Interviewer: The target is an SIS domain-containing protein from Nonomuraea: MAIETWPADPATPADPGRRGAIRATAQAIGAARRTVVIGCGGGSGPARVLGHLGLTLGHDVRLALGSTTAQAVQVSQLQAGDCLVVVHLWRLVRGLRGLTRLGRERGATVCVLTDLRSSPLADEAHHLIVTPVEGFRGGPSRAAMVADVHAVLAELTPTGSPGDGQPHRYVPS

The starting design is an 81-residue minibinder: MVDLSKWKQRIEDLPGGPIIIMIFSDNDDDPLVQVRGEVDKDDNLTAIVVYDTPESEKSATVTLRYNDDLIEQIEKVVNSL

Co-folded model of the target and the binder:
């Protein structure tokens, strides 16, 4: 009864569940009036990438930086039509699940990016993206999670971008 | 003294093995003990054991035996912190 509990599902290169979660996360950010992104510990780097590039693409994406108390203030201001993204790599900071639950209780769509399939944050998530763990030493694989962040961003429609599907070339005279 | 058998447990034996992640939390679902480690070919688990309370954060890097007594071994590490 041991290891065969994970049959060939992960062997599918385009796992529909994972791609679906990436797409749903992008849709939640794109539809949101406001997105708050929390990153703790090793997750703060990928969270900053998401926040910066999401804002560059024209979406209202805000990083929740600072203490748990400061994060709670930002999360408490969420409402229906908003999105909360929580980025978590390996070590859970105390209170993070409570912040995630608060966002859900405020009516936000909750998206979690994690390296733990059985993360306690999954109980609060509408959408869960699980990044494969690639090694023990040097900490969690931030590069693999940044790749998932880029996958989310690739599904996110830029606002005001010209020429998608219609390439333009500046023609000097 | 921490008795891990009384805490809610989430244990993940990851598909790429040999990485093990274990989370033990109190009834409020805040993590109290977290373990991340790697098992070698001889069943030695090299792990970081984290013990976080509201008052302090402690950790140790240890080598444990990957066997049926693993949780008891982790409990002993935590109680020695």
């Amino acid at each position: 009864m041991a290891i065969e509990t994970w049959p060939a599902d992960p062997a599918t290169p385009a796992d529909p569940g994972r791609r679906g979660a990436i797409r749903a996360t992008a849709q939640a950010i794109g539809a949101a009036r406001r997105t708050v992104v929390i990153g703790c510990g090793g997750g703060s780097g990928p969270a900053r990438v998401l926040g910066h590039l999401g804002l560059t693409l024209g979406h209202d994406v805000r990083l929740a930086l600072g203490s748990t108390t400061a994060q709670a203030v930002q999360v408490s201001q969420l409402q229906a039509g908003d999105c909360l993204v929580v980025v978590h790599l390996w070590r859970l900071v105390r209170g993070l699940r409570g912040l995630t639950r608060l966002g859900r209780e405020r009516g936000a769509t909750v998206c979690v990016l994690t390296d733990l399939r059985s993360s306690p944050l999954a109980d609060e998530a509408h959408h869960l993206i699980v990044t494969p763990v690639e090694g023990f030493r040097g900490g969690p694989s931030r590069a693999a999670m940044v790749a998932d962040v880029h996958a989310v961003l690739a599904e996110l429609t830029p606002t005001g971008s010209p020429g998608d599907g219609q390439p333009h070339r500046y023609v000097p005279s | 003294m921490v008795d891990l058998s009384k805490w809610k447990q989430r244990i993940e034996d990851l598909p790429g093995g040999p990485i093990i992640i274990m989370i033990f939390s109190d009834n409020d679902d805040d993590p109290l003990v977290q373990v991340r480690g790697e098992v070698d070919k001889d069943d030695n688990l090299t792990a970081i054991v984290v013990y976080d309370t509201p008052e302090s954060e402690k950790s140790a890097t240890v080598t444990l035996r990957y066997n049926d007594d693993l949780i008891e071994q982790i409990e002993k590490v935590v109680n020695s912190l």

How does it sit?

Designer: All structures and binding effects here are computed, not measured. The binder lays its strands across the target's Trp90, Leu92, Leu116 and Phe136. Its Asp29 pairs with target Arg97, Asp30 with Arg94, and both Asp52 and Glu57 with Arg91. Its Arg10 and Arg36 form salt bridges to target Asp123 and Asp115, respectively. This design is the parent sequence until a candidate improves on it.

Interviewer: What happens with the binder swaps Ile11Val, Pro31Asp and Asp52Ser?

Designer: Together they are predicted to weaken binding. Ile11 has no steady contact, but Pro31 rests on target Leu92 and Asp52 pairs with target Arg91. Losing either interaction could matter, though the candidate has no reliable pose to inspect.

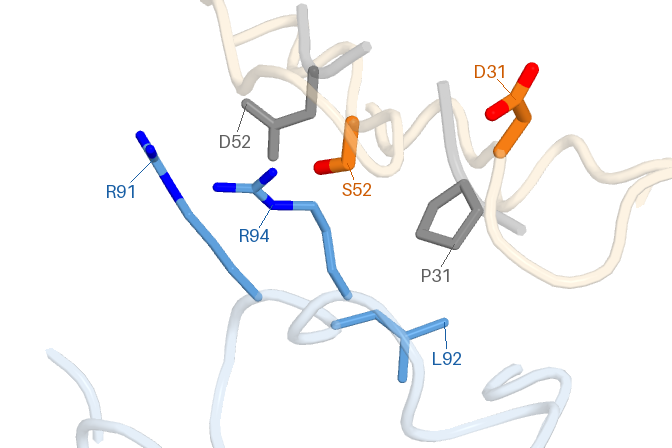
Asp52Ser and Pro31Asp near target Arg91, Leu92 and Arg94, with old side chains gray, new ones orange and target residues blue. Here and below, any dashes link polar atoms that lie close in one sampled model; the text follows the consensus of the predictions, so the two can differ.

Interviewer: And Glu12Tyr with Pro31Val?

Designer: That pair is predicted to weaken binding greatly. Glu12, in the first strand, hydrogen-bonds to target Arg117 and Ser118, while Pro31 may stiffen its own loop. The new placement is uncertain, and this candidate cannot separate the swaps.

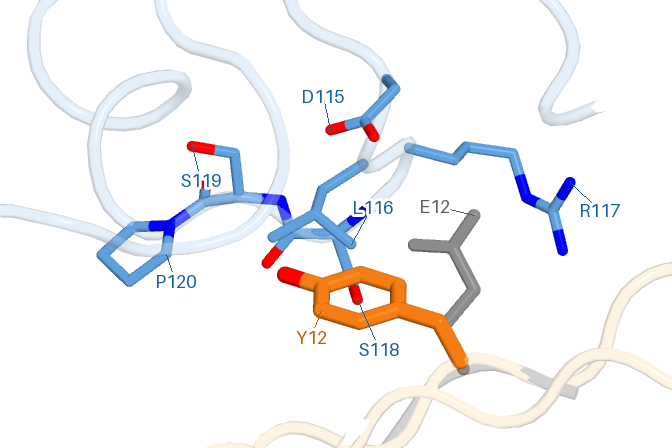
Glu12Tyr laid onto the parent's pose, near target Arg117 and Ser118.

Interviewer: What about Glu57Asp?

Designer: It is predicted to weaken binding. No dependable pose emerges, but a shorter acid on the fifth strand may struggle to reach target Arg91, despite keeping its charge.

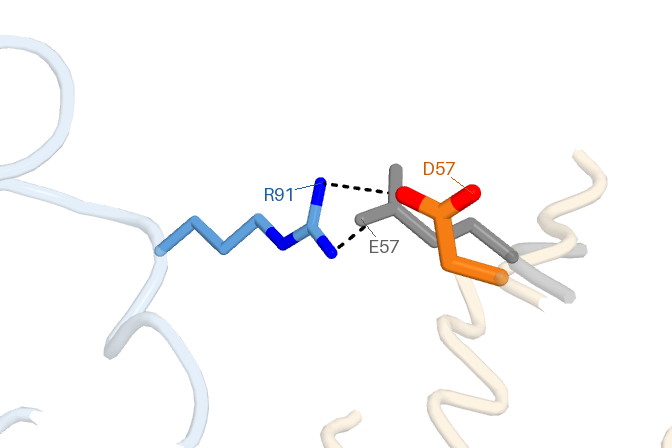
Glu57Asp beside target Arg91.

Interviewer: How does Gln34Arg fare?

Designer: Binding is predicted to weaken sharply. Gln34, in the third strand, lies against target Arg91 and hydrogen-bonds to the Leu92 backbone. The new arginine's placement is unresolved, but repulsion from Arg91 is plausible.

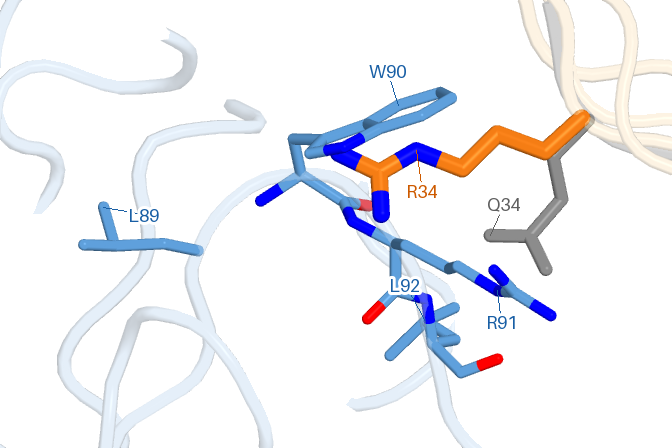
Gln34Arg laid onto the parent's pose, near target Arg91 and Leu92.

Interviewer: What does Glu12Met do?

Designer: Predicted binding stays about the same. Methionine keeps the contact with target Leu116 and Arg117 but loses glutamate's hydrogen bonds. The pose shifts, and new contacts, including binder Ile20 against target Leu116, may compensate.

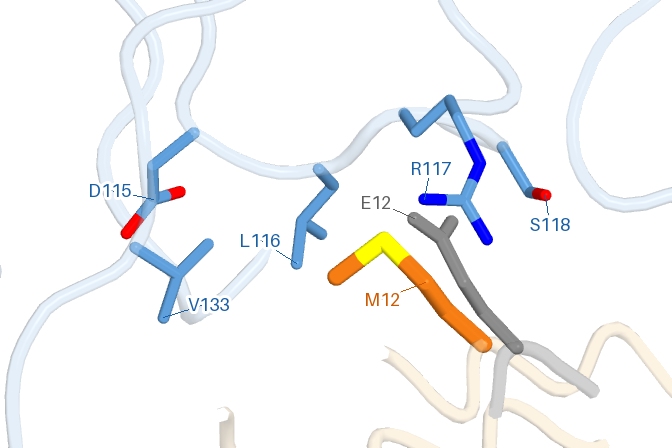
Glu12Met near target Leu116 and Arg117, with the old binder laid onto the new pose.

Interviewer: And Glu12Tyr alone?

Designer: Little change in binding is predicted. Tyrosine leans on target Ser118 in a shifted pose, so glutamate's hydrogen bonds look dispensable here. The earlier pair's large loss therefore probably comes from Pro31Val or the combination.

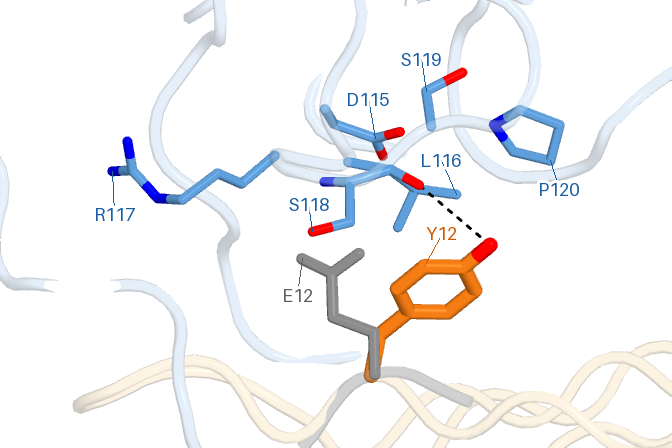
Glu12Tyr beside target Arg117 and Ser118.

Interviewer: What comes of Arg36His?

Designer: This swap is predicted to weaken binding. From the third strand, Arg36 lies against target Trp90 and Phe136 while pairing with Asp115. Shorter, mostly neutral histidine probably cannot keep that salt bridge, though its pose is unsettled.

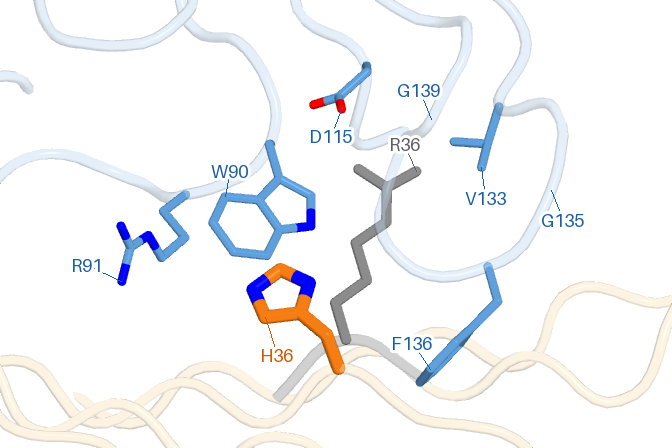
Arg36His among target Trp90, Asp115 and Phe136.

Interviewer: How about Gln34Trp?

Designer: It leaves predicted binding essentially unchanged. The binder shifts, and tryptophan meets target Trp90 and Arg91, giving up the hydrogen bond to Leu92. Bulk seems tolerable here, which suggests arginine's problem is charge.

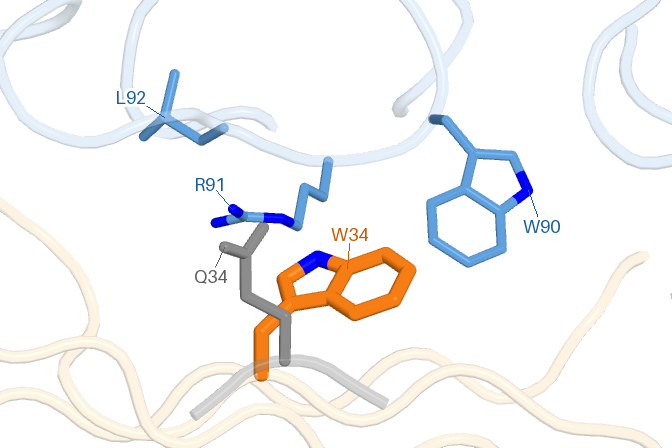
Gln34Trp beside target Trp90, Arg91 and Leu92.

Interviewer: And Ile23Val with Asp26Met?

Designer: They are predicted to weaken binding severely. Ile23, in the second strand, touches target Leu116, while loop residue Asp26 only grazes target Arg94. Lost hydrophobic contact or charge attraction might contribute, but no trustworthy pose settles it.

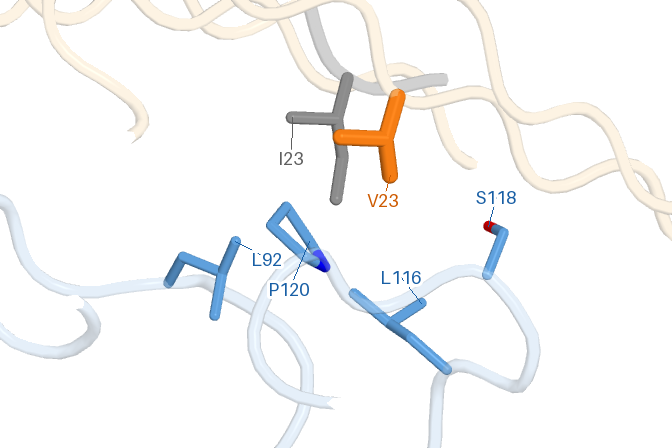
Ile23Val near target Leu92 and Leu116.

Interviewer: What about Gly37Tyr?

Designer: Predicted binding weakens greatly. Gly37, in the third strand, just brushes target Phe136, and the candidate cannot be placed reliably. The contacts explain little, although a large ring might crowd the interface or disturb the fold.

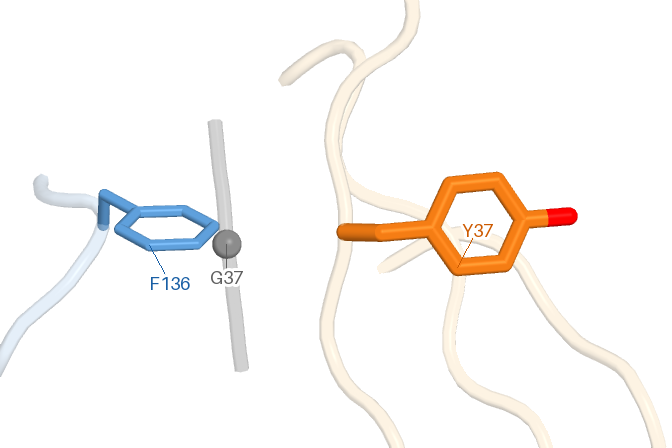
Gly37Tyr beside target Phe136.

Interviewer: How do Trp7Lys and Pro18Met fare?

Designer: They are predicted to strengthen binding, and both enter the parent sequence. Loop position 7 has no steady contact before or after. In the second strand, Met18 grazes target Val133 and Phe136, where proline has no lasting contact. The pose shifts, bringing binder Ile20 onto target Leu116, and binder Met22 and Phe24 onto target Pro120. Removing proline may relax the strand, but neither swap is isolated.

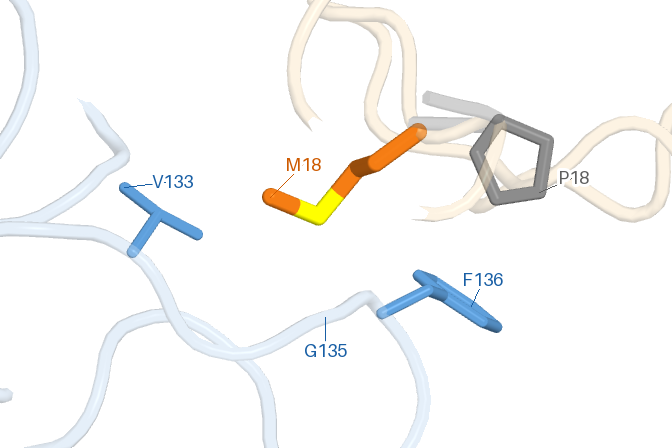
Pro18Met near target Val133 and Phe136, with the old binder laid onto the new pose.

Interviewer: What about Val50Tyr, Asp68Lys and Val77Ala?

Designer: This candidate is predicted to strengthen binding, so all three carry forward. Val50, in the fourth strand, touches target Trp90 and Arg91; tyrosine stays against Arg91 and hydrogen-bonds to Trp90. That may explain the gain, though positions 68 and 77, without steady contacts, could act indirectly.

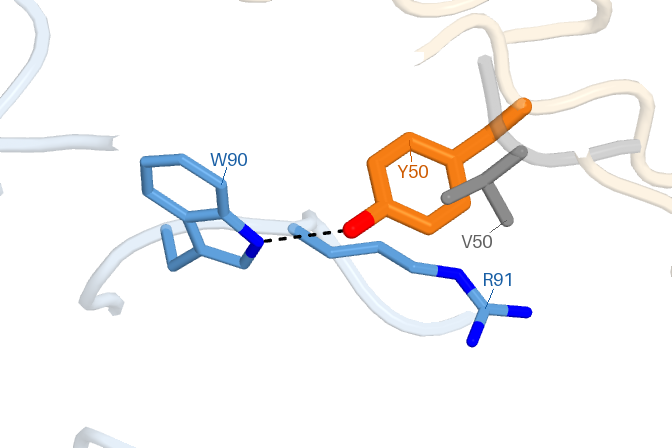
Val50Tyr beside target Trp90 and Arg91.

Interviewer: And Arg36Phe with Pro54Trp?

Designer: A large weakening of binding is predicted, with no clear pose. Phenylalanine cannot reproduce Arg36's salt bridge to target Asp115 or its hydrogen bond to the Trp90 backbone. Replacing Pro54 may also disrupt a loop resting on target Arg94.

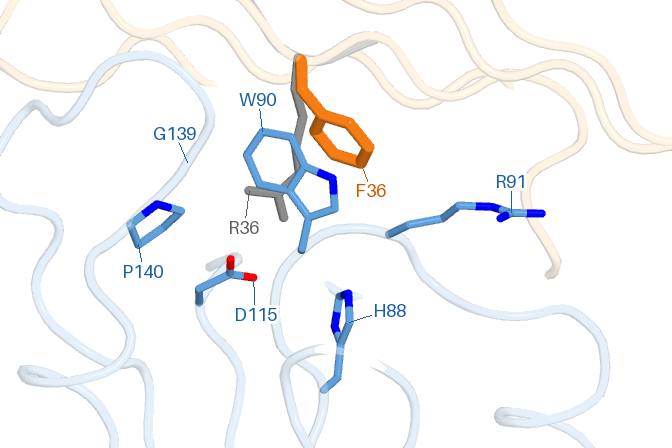
Arg36Phe laid onto the parent's pose, near target Trp90 and Asp115.

Interviewer: What does Ile20Ser do?

Designer: It is predicted to strengthen binding greatly and joins the parent sequence. Both side chains touch target Leu116 from the second strand. Elsewhere, binder Met22 leaves target Leu92 and Leu116, while binder Gln9 gains contact with target Ile3 and backbone hydrogen bonds to Ala2 and Glu4. The smaller residue may let the binder settle so that its first strand pairs with the target's, something the local contact alone does not explain.

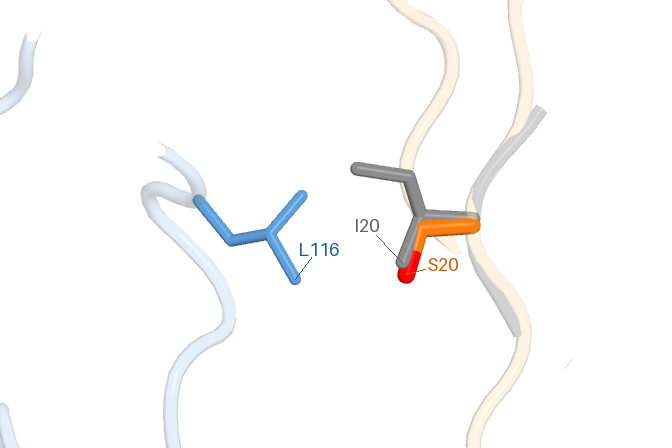
Ile20Ser beside target Leu116, with the old binder laid onto the new pose.

Interviewer: How about Gln9Ile and Gln34Lys?

Designer: The pair is predicted to weaken binding. Ile9 keeps the backbone pairing and adds contact with target Met1. Lys34 loses the hydrogen bond to target Leu92 and puts positive charge beside Arg91. That echoes Gln34Arg, making lysine the likelier cause.

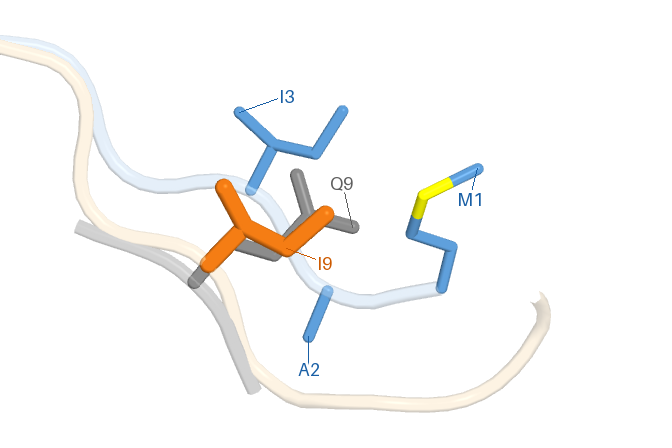
Gln9Ile beside target Met1, Ala2 and Ile3.

Interviewer: And Asp13Glu with Asp30Glu?

Designer: Predicted binding is about level, so neither is kept. Glu13 retains the backbone pairing with target Trp6 and extends it to Ala8. In the binder's loop, Glu30 trades the salt bridge to target Arg94 for a hydrogen bond to the Gly98 backbone. These changes may cancel.

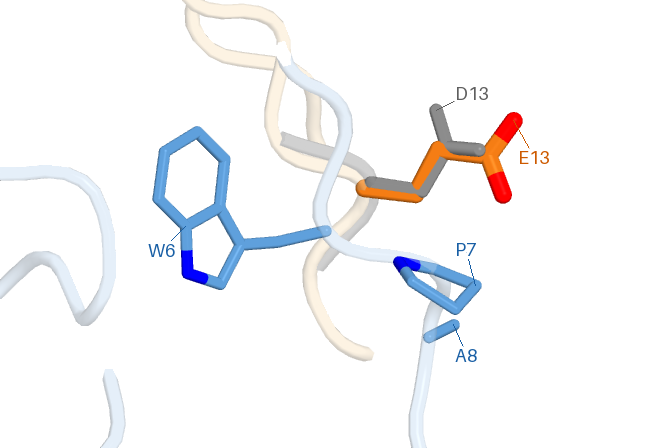
Asp13Glu beside target Trp6, Pro7 and Ala8.

Interviewer: What happens with Lys8Phe, Gln9Asp and Phe24Asp?

Designer: They are predicted to weaken binding drastically. Position 8 loses its faint touch on target Ala2, and position 9 its pairing with Ala2 and Glu4. Asp24 pairs with target Arg97 in place of phenylalanine's contact with Pro120. Binder Ile11 also loses its backbone bond to target Glu4, suggesting that the strand pairing comes apart, though no single swap can be blamed.

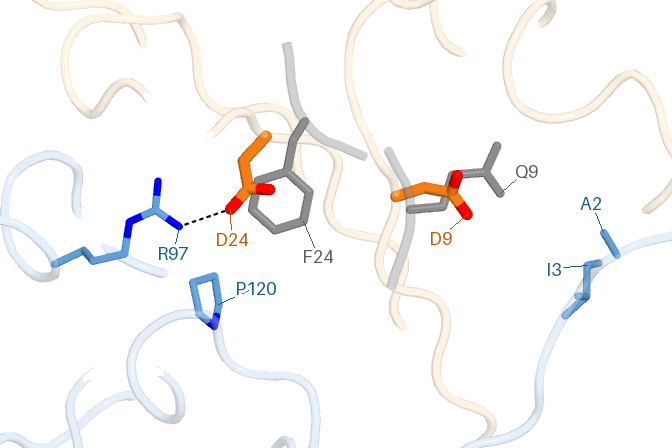
Gln9Asp and Phe24Asp with target Ala2, Ile3, Arg97 and Pro120.

Interviewer: Which design comes out best overall?

Designer: The one carrying Trp7Lys, Pro18Met, Ile20Ser, Val50Tyr, Asp68Lys and Val77Ala. It is predicted to bind far more strongly than the start, with a confidently modelled interface. Its sequence is: MVDLSKKKQRIEDLPGGMISIMIFSDNDDDPLVQVRGEVDKDDNLTAIVYYDTPESEKSATVTLRYNKDLIEQIEKAVNSL

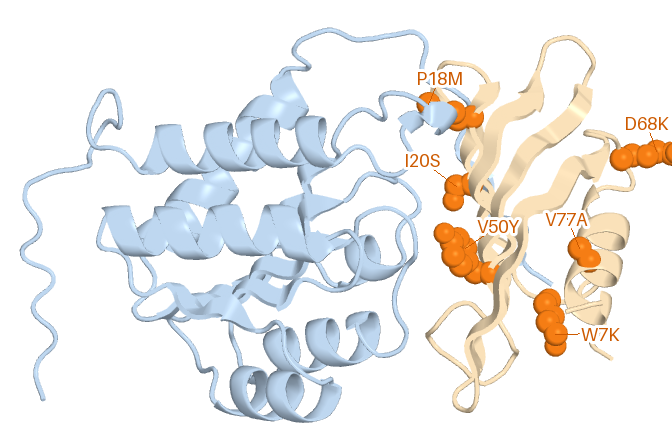
The final complex, with the target pale blue, the binder pale orange and side chains that differ from the start as orange spheres.

Interviewer: So what does this target want from a binder?

Designer: The predictions favor a first strand that pairs through the backbones of binder positions 9, 11 and 13 with target Ala2, Glu4 and Trp6. They favor a small serine at 20 against target Leu116. The best design also has hydrophobic side chains at 18, near target Val133, and at 22 and 24, over target Pro120, plus a hydrogen-bonding tyrosine at 50 beside target Trp90, though none of these is tested alone.

They also favor matched charges: binder Arg36 for target Asp115, acids at 28 to 30 for target Arg94 and Arg101, and Asp52 with a long Glu57 for target Arg91. Position 12 tolerates methionine or tyrosine in the starting design, and position 34 does best uncharged. The predictions argue against positive charge at 34, a shorter acid at 57, a bulky ring at 37 and replacing Arg36. Less certainly, since those swaps come in groups, they discourage replacing Pro31 or disrupting the strand pairing.